# Shaping a nanobody interface against a DUF86 protein

The target is a DUF86 domain-containing protein from Bacteroidales, or possibly one domain of it: MRETAKDKGRLQHILSSIERVQEFTKGMSKEELVNDTLHLHATVYNVQIVGEAVYKLTKEFKESHTETPWRMIEKMRHILVHDYYQINLDILWIVINEDLPVLEEQIKKYISDFKE

The starting binder is a nanobody (VHH): EVQLQASGGGLVQAGGSLRLSCAASGRTDSIYLMAWFRQAPGKEREFVTAIRWLKGRTSYTDSVKGRFTISRDNAKNTVYLEMNSLKPEDTAVYYCATTTELTDVSVDRAGLYDYWGQGTQVTVSS

Co-folded model of the target and the binder:
């Protein structure tokens, strides 16, 4: 199980990326975010990192933690795939405010379940 | 690659209750939204309700608010529609549907749903 031993570090990476999204969007409305290109692009980058980091979790880990819809979350790595010059803000906003907070709580629990 | 099986329809008197189920199989770890639509004879298919899979936030069309409740059981990959205070106007074939794409948050549009179950008939007699 050497590959699954690395999953704790991957979970910590996911958590860090979620926390950056929260930091970059703190106190912002949807309108403020769309009009602040620097925060918008930094936020999108970190949302895609969450998807990529989840993709790298082992199959064994994901199969033992079925409460989390891992393949749905992995699709965040492709949030710009259909439109490299246009971000679907409605989808991004839901991901930021609804999906990531739930994922964050799940990830924290999973990290805490690892034995030291 | 998600398959949906709707069940629980039937004949009921006005004011009665029914519970519909929609069981998902296949790539269920990709589910983003689950929804119910209905189609009455001679009418267009219409949105009834949806639930976001991860957060559980629900949406309802106005005509069913307060009478219908959508819920989910993640362990069984199943959504439920509790239908109370049924009216003859609720008579329709009820379809469950899902999408696995992060493409739109307008949950009431049928074109956003990639996978559809077979319908289950609900008939409400006067």
């Amino acid at each position: 199980m050497r590959e699954t031993a690395k999953d704790k570090g991957r979970l910590q990476h996911i958590l860090s990326s979620i926390e950056r999204v929260q930091e970059f969007t703190k106190g912002m409305s949807k309108e403020e975010l769309v009009n602040d290109t620097l925060h918008l692009h930094a936020t999108v980058y970190n949302v895609q990192i969450v998807g990529e980091a989840v993709y790298k979790l082992t199959k064994e880990f994901k199969e033992s933690h079925t409460e989390t819809p891992w393949r749905m979350i992995e699709k965040m790595r492709h949030i710009l795939v259909h439109d490299y010059y246009q971000i679907n803000l409605d989808i991004l906003w839901i991901v930021i405010n609804e999906d990531l907070p739930v994922l964050e709580e799940q990830i924290k629990k999973y990290i805490s379940d690892f034995k030291e | 690659e998600v398959q949906l099986q709707a069940s629980g329809g039937g004949l009921v008197q006005a004011g009665g209750s029914l519970r519909l189920s929609c069981a998902a199989s296949g790539r269920t770890d990709s589910i983003y939204l689950m929804a119910w639509f209905r189609q009455a004879p001679g009418k267009e298919r219409e949105f009834v309700t949806a639930i976001r899979w991860l957060k559980g936030r629900t949406s309802y069309t106005d005509s069913v608010k307060g009478r219908f409740t959508i819920s989910r059981d993640n362990a069984k990959n199943t959504v439920y529609l509790e239908m109370n205070s049924l009216k003859p106007e609720d008579t329709a074939v009820y379809y469950c549907a899902t999408t696995t794409e992060l493409t739109d948050v307008s949950v009431d549009r049928a074109g956003l749903y990639d996978y559809w179950g077979q319908g289950t008939q609900v008939t409400v007699s006067s």

The site is mostly helical. Nonpolar target residues such as Met72, Ile91 and Val102 lie among the basic Arg71 and Lys75 and the acidic Asp90, Glu98 and Asp99. The binder's CDR1 loop meets Arg71 and Met72, CDR2 faces Glu98 and Asp99, and CDR3 reaches from Lys75 to Ile94. Each chain is numbered sequentially, without an antibody numbering scheme.

All structures and binding effects described here are computed, and none is measured. Each step modifies the running best and is compared with it.

## Across the three loops

Step 1 makes Y32I/R57M, and predicted binding deteriorates sharply. In the starting binder, Tyr32 of CDR1 rests against the target's Met72, and Arg57 of CDR2 forms a salt bridge with the target's Glu98. The variant has no reliable modelled pose, so its contacts cannot be read. Losing the aromatic ring, the charge or both could be responsible. The starting design is retained.

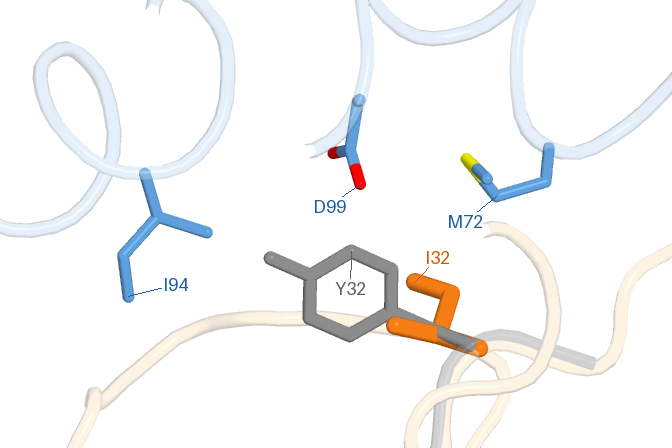
Y32I near the target's Met72, Ile94 and Asp99, with the old side chain in gray, the new one in orange and target residues in blue. Throughout, dashed lines are the polar contacts of just the one model drawn; the text counts only contacts that most of the models share.

Step 2 tries L54Y/L102Y, and binding rises, according to the model. In CDR2, Leu54 lies against the target's Pro69, Met72, Asp99 and Val102. Tyr54 extends to Ile73, Leu103 and Gln106, hydrogen bonding to Gln106 and the Leu103 backbone. In CDR3, Leu102 touches the target's Met72, Lys75 and Met76. Tyr102 trades Met76 for Ile91 and Val95 and adds a hydrogen bond to Asp99.

Nearby, the binder's Asp104 gains a hydrogen bond to Asn88 but approaches the like-charged Asp90, while its Val105 leaves Asp90 and Ile94. Tyrosine plausibly suits both pockets because its ring covers nonpolar surface and its hydroxyl reaches a polar partner, although this step cannot apportion the credit. Both substitutions are carried forward.

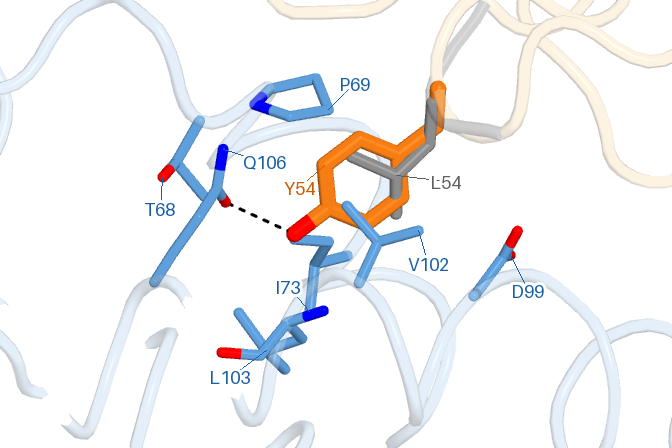
L54Y among the target's Pro69, Ile73, Asp99, Val102, Leu103 and Gln106.

Step 3 introduces R109P, and the target is expected to find the binder a looser partner. Neither residue at this CDR3 position makes a lasting target contact, yet the hydrogen bond from the binder's Asp104 to Asn88 disappears. Proline restricts the backbone and lacks an amide hydrogen, so it may alter the loop from a distance. Arg109 stays.

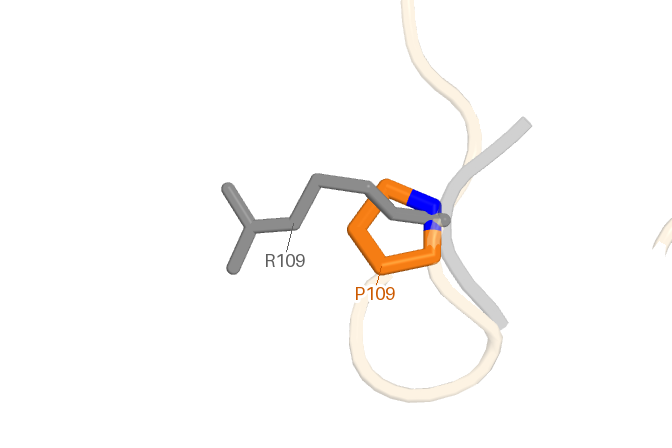
R109P, with no target residue close enough to be drawn.

## CDR1 and the target's Arg71

Step 4 is R27Q, which is predicted to improve binding relative to the running best. The binder's Arg27 lies against the target's Arg71, placing positive charges close together. Gln27 keeps the contact without the charge. Relief of repulsion is the likely explanation, and Gln27 joins the running best.

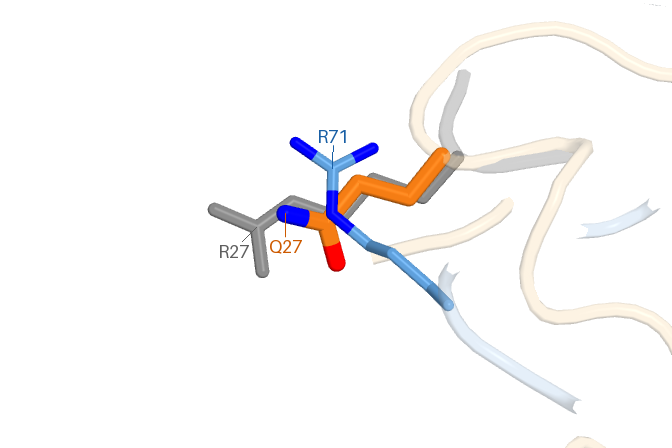
R27Q beside the target's Arg71.

Step 5, D29E, may render the binder far less potent, by the model's estimate. In the running best, the binder's Asp29 touches Pro69, forms a salt bridge with Arg71, and makes backbone-to-backbone hydrogen bonds with Arg71 and Met72. Glu29 still touches Arg71 and bonds to Met72, but loses the rest. The binder's Gln27 also leaves Arg71, and its Tyr102 exchanges the hydrogen bond to Asp99 for one to the Met72 backbone. Since the charge is unchanged, the extra methylene probably spoils a close geometric fit. Asp29 is kept.

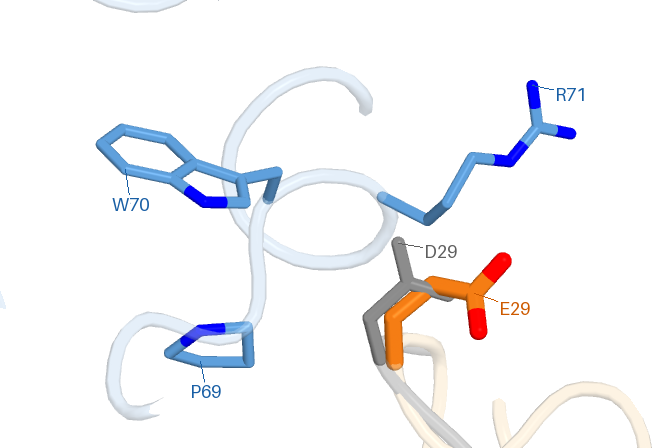
D29E near the target's Pro69, Trp70 and Arg71.

## The polar contacts of CDR3 and CDR2

With T100E/D104S in step 6, computed binding falls far below the running best. In CDR3, Glu100 preserves the backbone hydrogen bond from Thr100 to the target's Lys75 and adds a salt bridge, but the binder's Glu101 loses its own bridge to that lysine. Ser104 escapes the repulsion between Asp104 and the target's Asp90, yet gives up the hydrogen bond to Asn88 and only grazes Ile91. The binder's Val105 regains Asp90, while its Tyr102 no longer bonds to Asp99. The new salt bridge thus appears merely to replace an old one while other bonds are lost. Neither substitution can be blamed separately, and neither is kept.

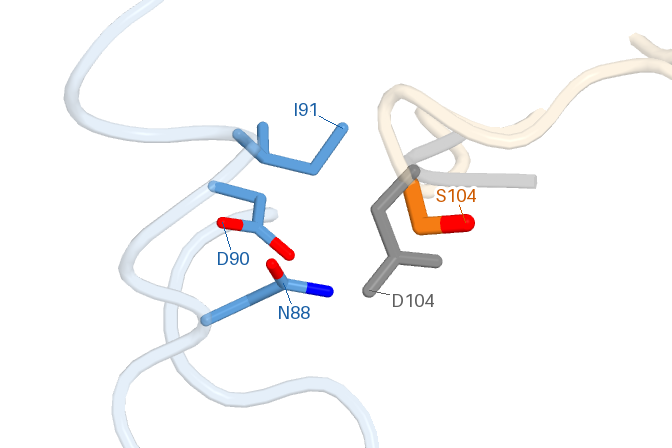
D104S near the target's Asn88, Asp90 and Ile91.

Step 7 tests R52N, and modelled binding drops steeply. Arg52 of CDR2 forms salt bridges with the target's Glu98 and Asp99, whereas the asparagine variant cannot be placed on the target with confidence. A short, neutral amide presumably lacks the reach and charge to engage this acidic patch. Arg52 remains.

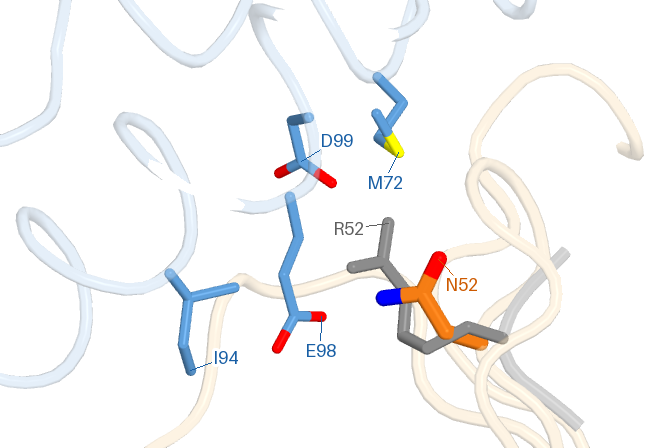
R52N near the target's Met72, Ile94, Glu98 and Asp99.

Step 8 brings in K55V, which is predicted to give the target a tighter partner. Lys55 of CDR2 lies against the target's Glu98 without forming a salt bridge. Val55 touches Glu98, Asp99 and Val102. A compact, branched side chain seems to fit this helix surface better than a flexible lysine whose charge goes unpaired. Val55 is carried forward.

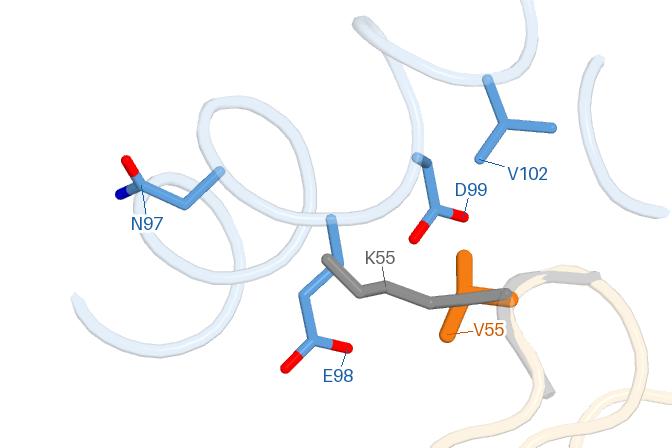
K55V beside the target's Asn97, Glu98, Asp99 and Val102.

## Around the target's Met72 and Lys75

In step 9, T100R weakens predicted binding. The binder's Arg100 makes the same backbone hydrogen bond to Lys75 as Thr100 and adds nothing, while its Tyr102 loses contact with the target's Ile79. Glutamate here also accompanied a loss of contact by Tyr102, so long side chains of either charge may disturb the loop, though glutamate was never tested alone. Thr100 stays.

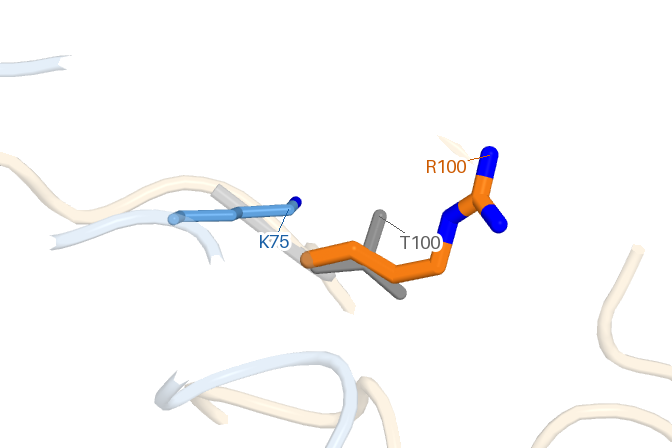
T100R beside the target's Lys75.

Step 10, S30R, is expected to make the binder less potent. Like Ser30, Arg30 of CDR1 touches the target's Arg71, but it also brings positive charge near Lys75. The binder's Tyr102 loses its contact with Ile79 and its hydrogen bond to Asp99. Repulsion from this basic patch is a likely cause, consistent with step 4. Ser30 is retained.

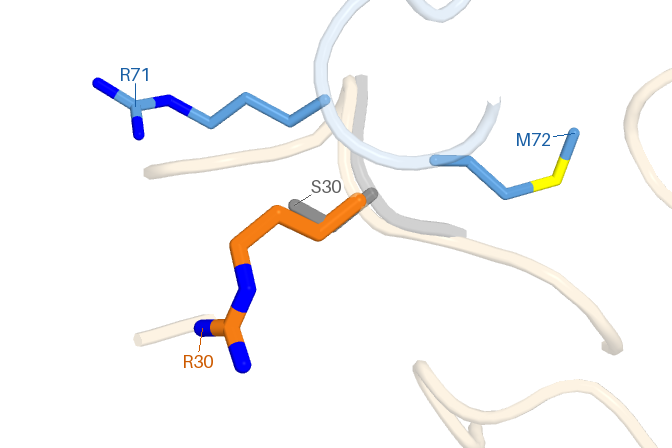
S30R near the target's Arg71 and Met72.

Step 11 combines I31M/Y102F, and predicted binding deteriorates. Position 31 in CDR1 only brushes the target's Met72, whether it holds isoleucine or methionine. The binder's Phe102 keeps Met72, Lys75 and Ile91 and picks up Met76, but loses Ile79, Val95 and the hydrogen bond to Asp99. The contacts point toward the missing hydroxyl, although Met31 may contribute. Both substitutions are discarded.

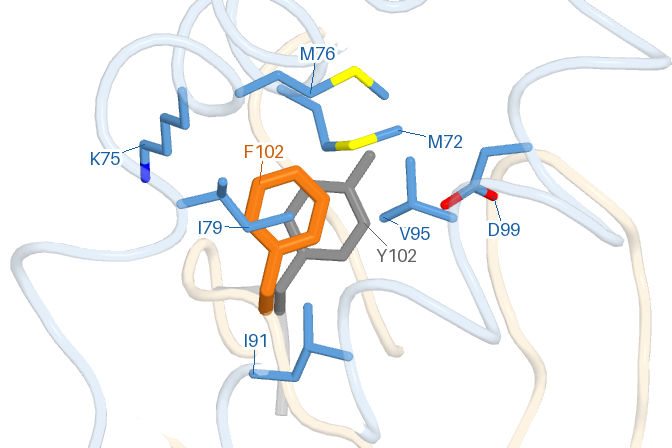
Y102F among the target's Met72, Lys75, Met76, Ile79, Ile91, Val95 and Asp99.

Step 12 tries D29M, and binding drops in the model. The binder's Met29 spreads over the target's Thr66, Pro69, Trp70 and Arg71 and keeps the backbone bond to Met72. However, the salt bridge and backbone bond to Arg71 vanish, and the binder's Gln27 again leaves that arginine. Broader packing apparently cannot replace these interactions. Together with the glutamate result, this suggests a need for a side chain that is both short and acidic, and Asp29 stays.

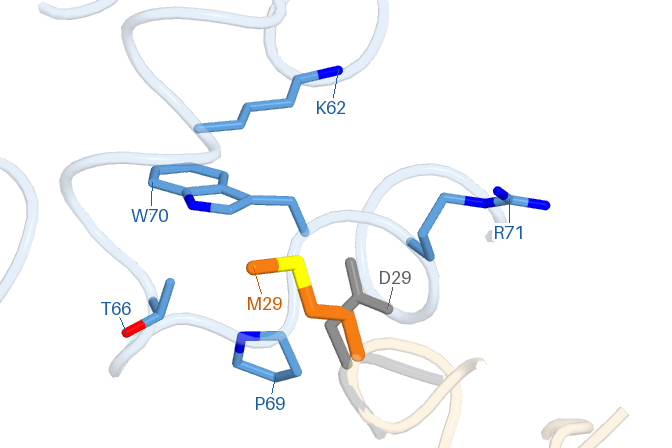
D29M near the target's Lys62, Thr66, Pro69, Trp70 and Arg71.

## Around the target's Asp99

Step 13 makes V55N/Y102F, and the target is predicted to find the binder a much looser partner. The binder's Asn55 hydrogen bonds to Glu98 and Asp99 but loses valine's contact with the target's Val102. Phe102 shifts as in step 11, again without a bond to Asp99. The binder's Arg52 now touches Ile94 and loses its salt bridge to Glu98, and its Asp104 moves away from Asn88 and Asp90. The decline exceeds that in step 11, hinting that Asn55 competes with Arg52 for the acidic patch, but asparagine is not tested alone. The running best is unchanged.

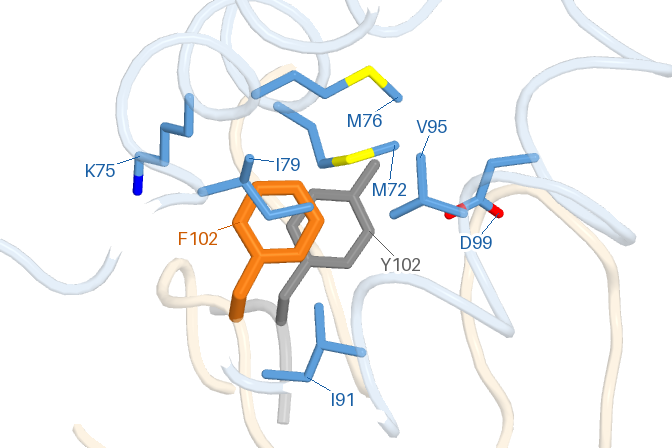
Y102F with the target's Met72, Lys75, Met76, Ile79, Ile91, Val95 and Asp99.

Step 14, the reversion Y102L, weakens computed binding. The binder's Leu102 touches Met72, Lys75, Met76 and Ile79 but does not reach Ile91, Val95 or Asp99. This single substitution shows that Tyr102 contributes in its own right. Both leucine and phenylalanine miss Val95 and Asp99, suggesting that tyrosine's length and hydroxyl matter together. Tyr102 is kept.

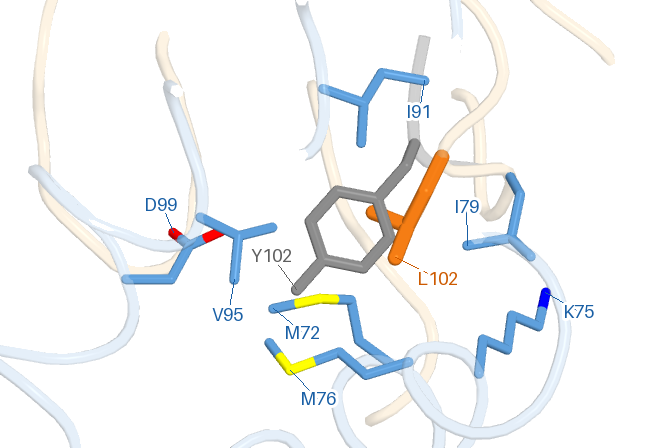
Y102L among the target's Met72, Lys75, Met76, Ile79, Ile91, Val95 and Asp99.

Step 15 repeats R52N, now with Val55 present, and the binder is predicted to be far less potent. Asn52 holds no stable contact with the target, so the salt bridges from Arg52 to Glu98 and Asp99 go unreplaced. This supports the inference from step 7, and Arg52 is retained.

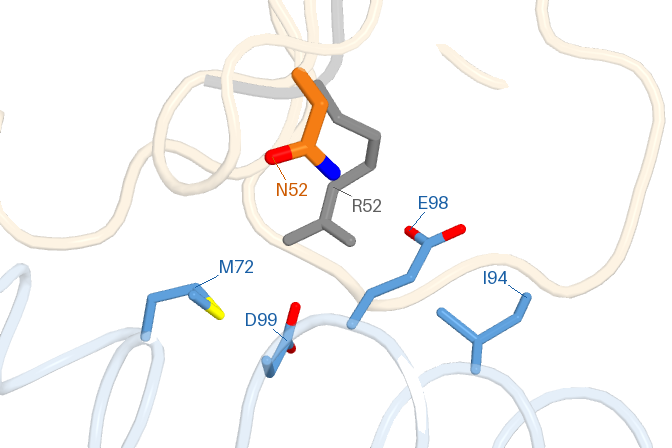
R52N with the target's Met72, Ile94, Glu98 and Asp99.

## What the target wants from a binder

The best design overall is the one from step 8, carrying R27Q/L54Y/K55V/L102Y: EVQLQASGGGLVQAGGSLRLSCAASGQTDSIYLMAWFRQAPGKEREFVTAIRWYVGRTSYTDSVKGRFTISRDNAKNTVYLEMNSLKPEDTAVYYCATTTEYTDVSVDRAGLYDYWGQGTQVTVSS

Its interface is modelled with confidence, and its predicted binding is far better than that of the starting design.

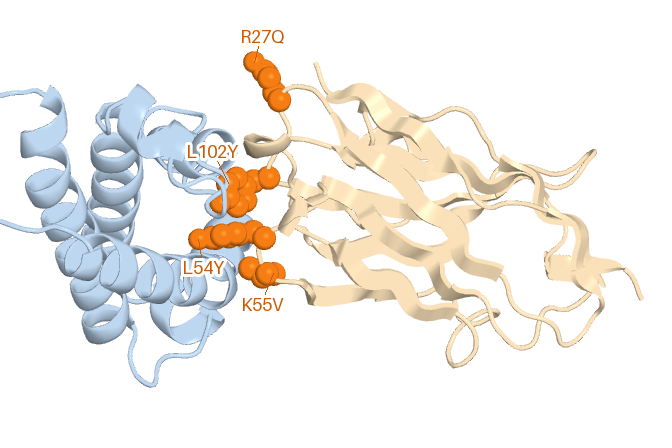
The final complex, with the target in pale blue, the binder in pale orange and the side chains that differ from the start as orange spheres.

The predictions favor a binder that respects the target's charged patches. Facing the target's Arg71 and Lys75, they prefer neutral Gln27, small Ser30 and short, acidic Asp29, with Thr100 bonding through its backbone and Glu101 pairing with the lysine. Facing Glu98 and Asp99, they prefer long, basic Arg52, with compact, nonpolar Val55 nearby.

The model also favors tyrosine where nonpolar surface ends in a polar partner. The binder's Tyr102 spans from Met72 to Asp99, and its Tyr54 reaches Leu103 and Gln106, although Tyr54 is never assessed alone. Tyr32, Arg57 and Asp104 are reasonable to keep, but the evidence for them comes only from paired substitutions.

The predictions argue against positive charge near the target's Arg71 and Lys75, longer side chains at binder positions 29 and 100, and proline at 109. Above all, they discourage changes that cost Arg52 its salt bridges or Tyr102 its hydrogen bond to Asp99, even when new contacts form elsewhere.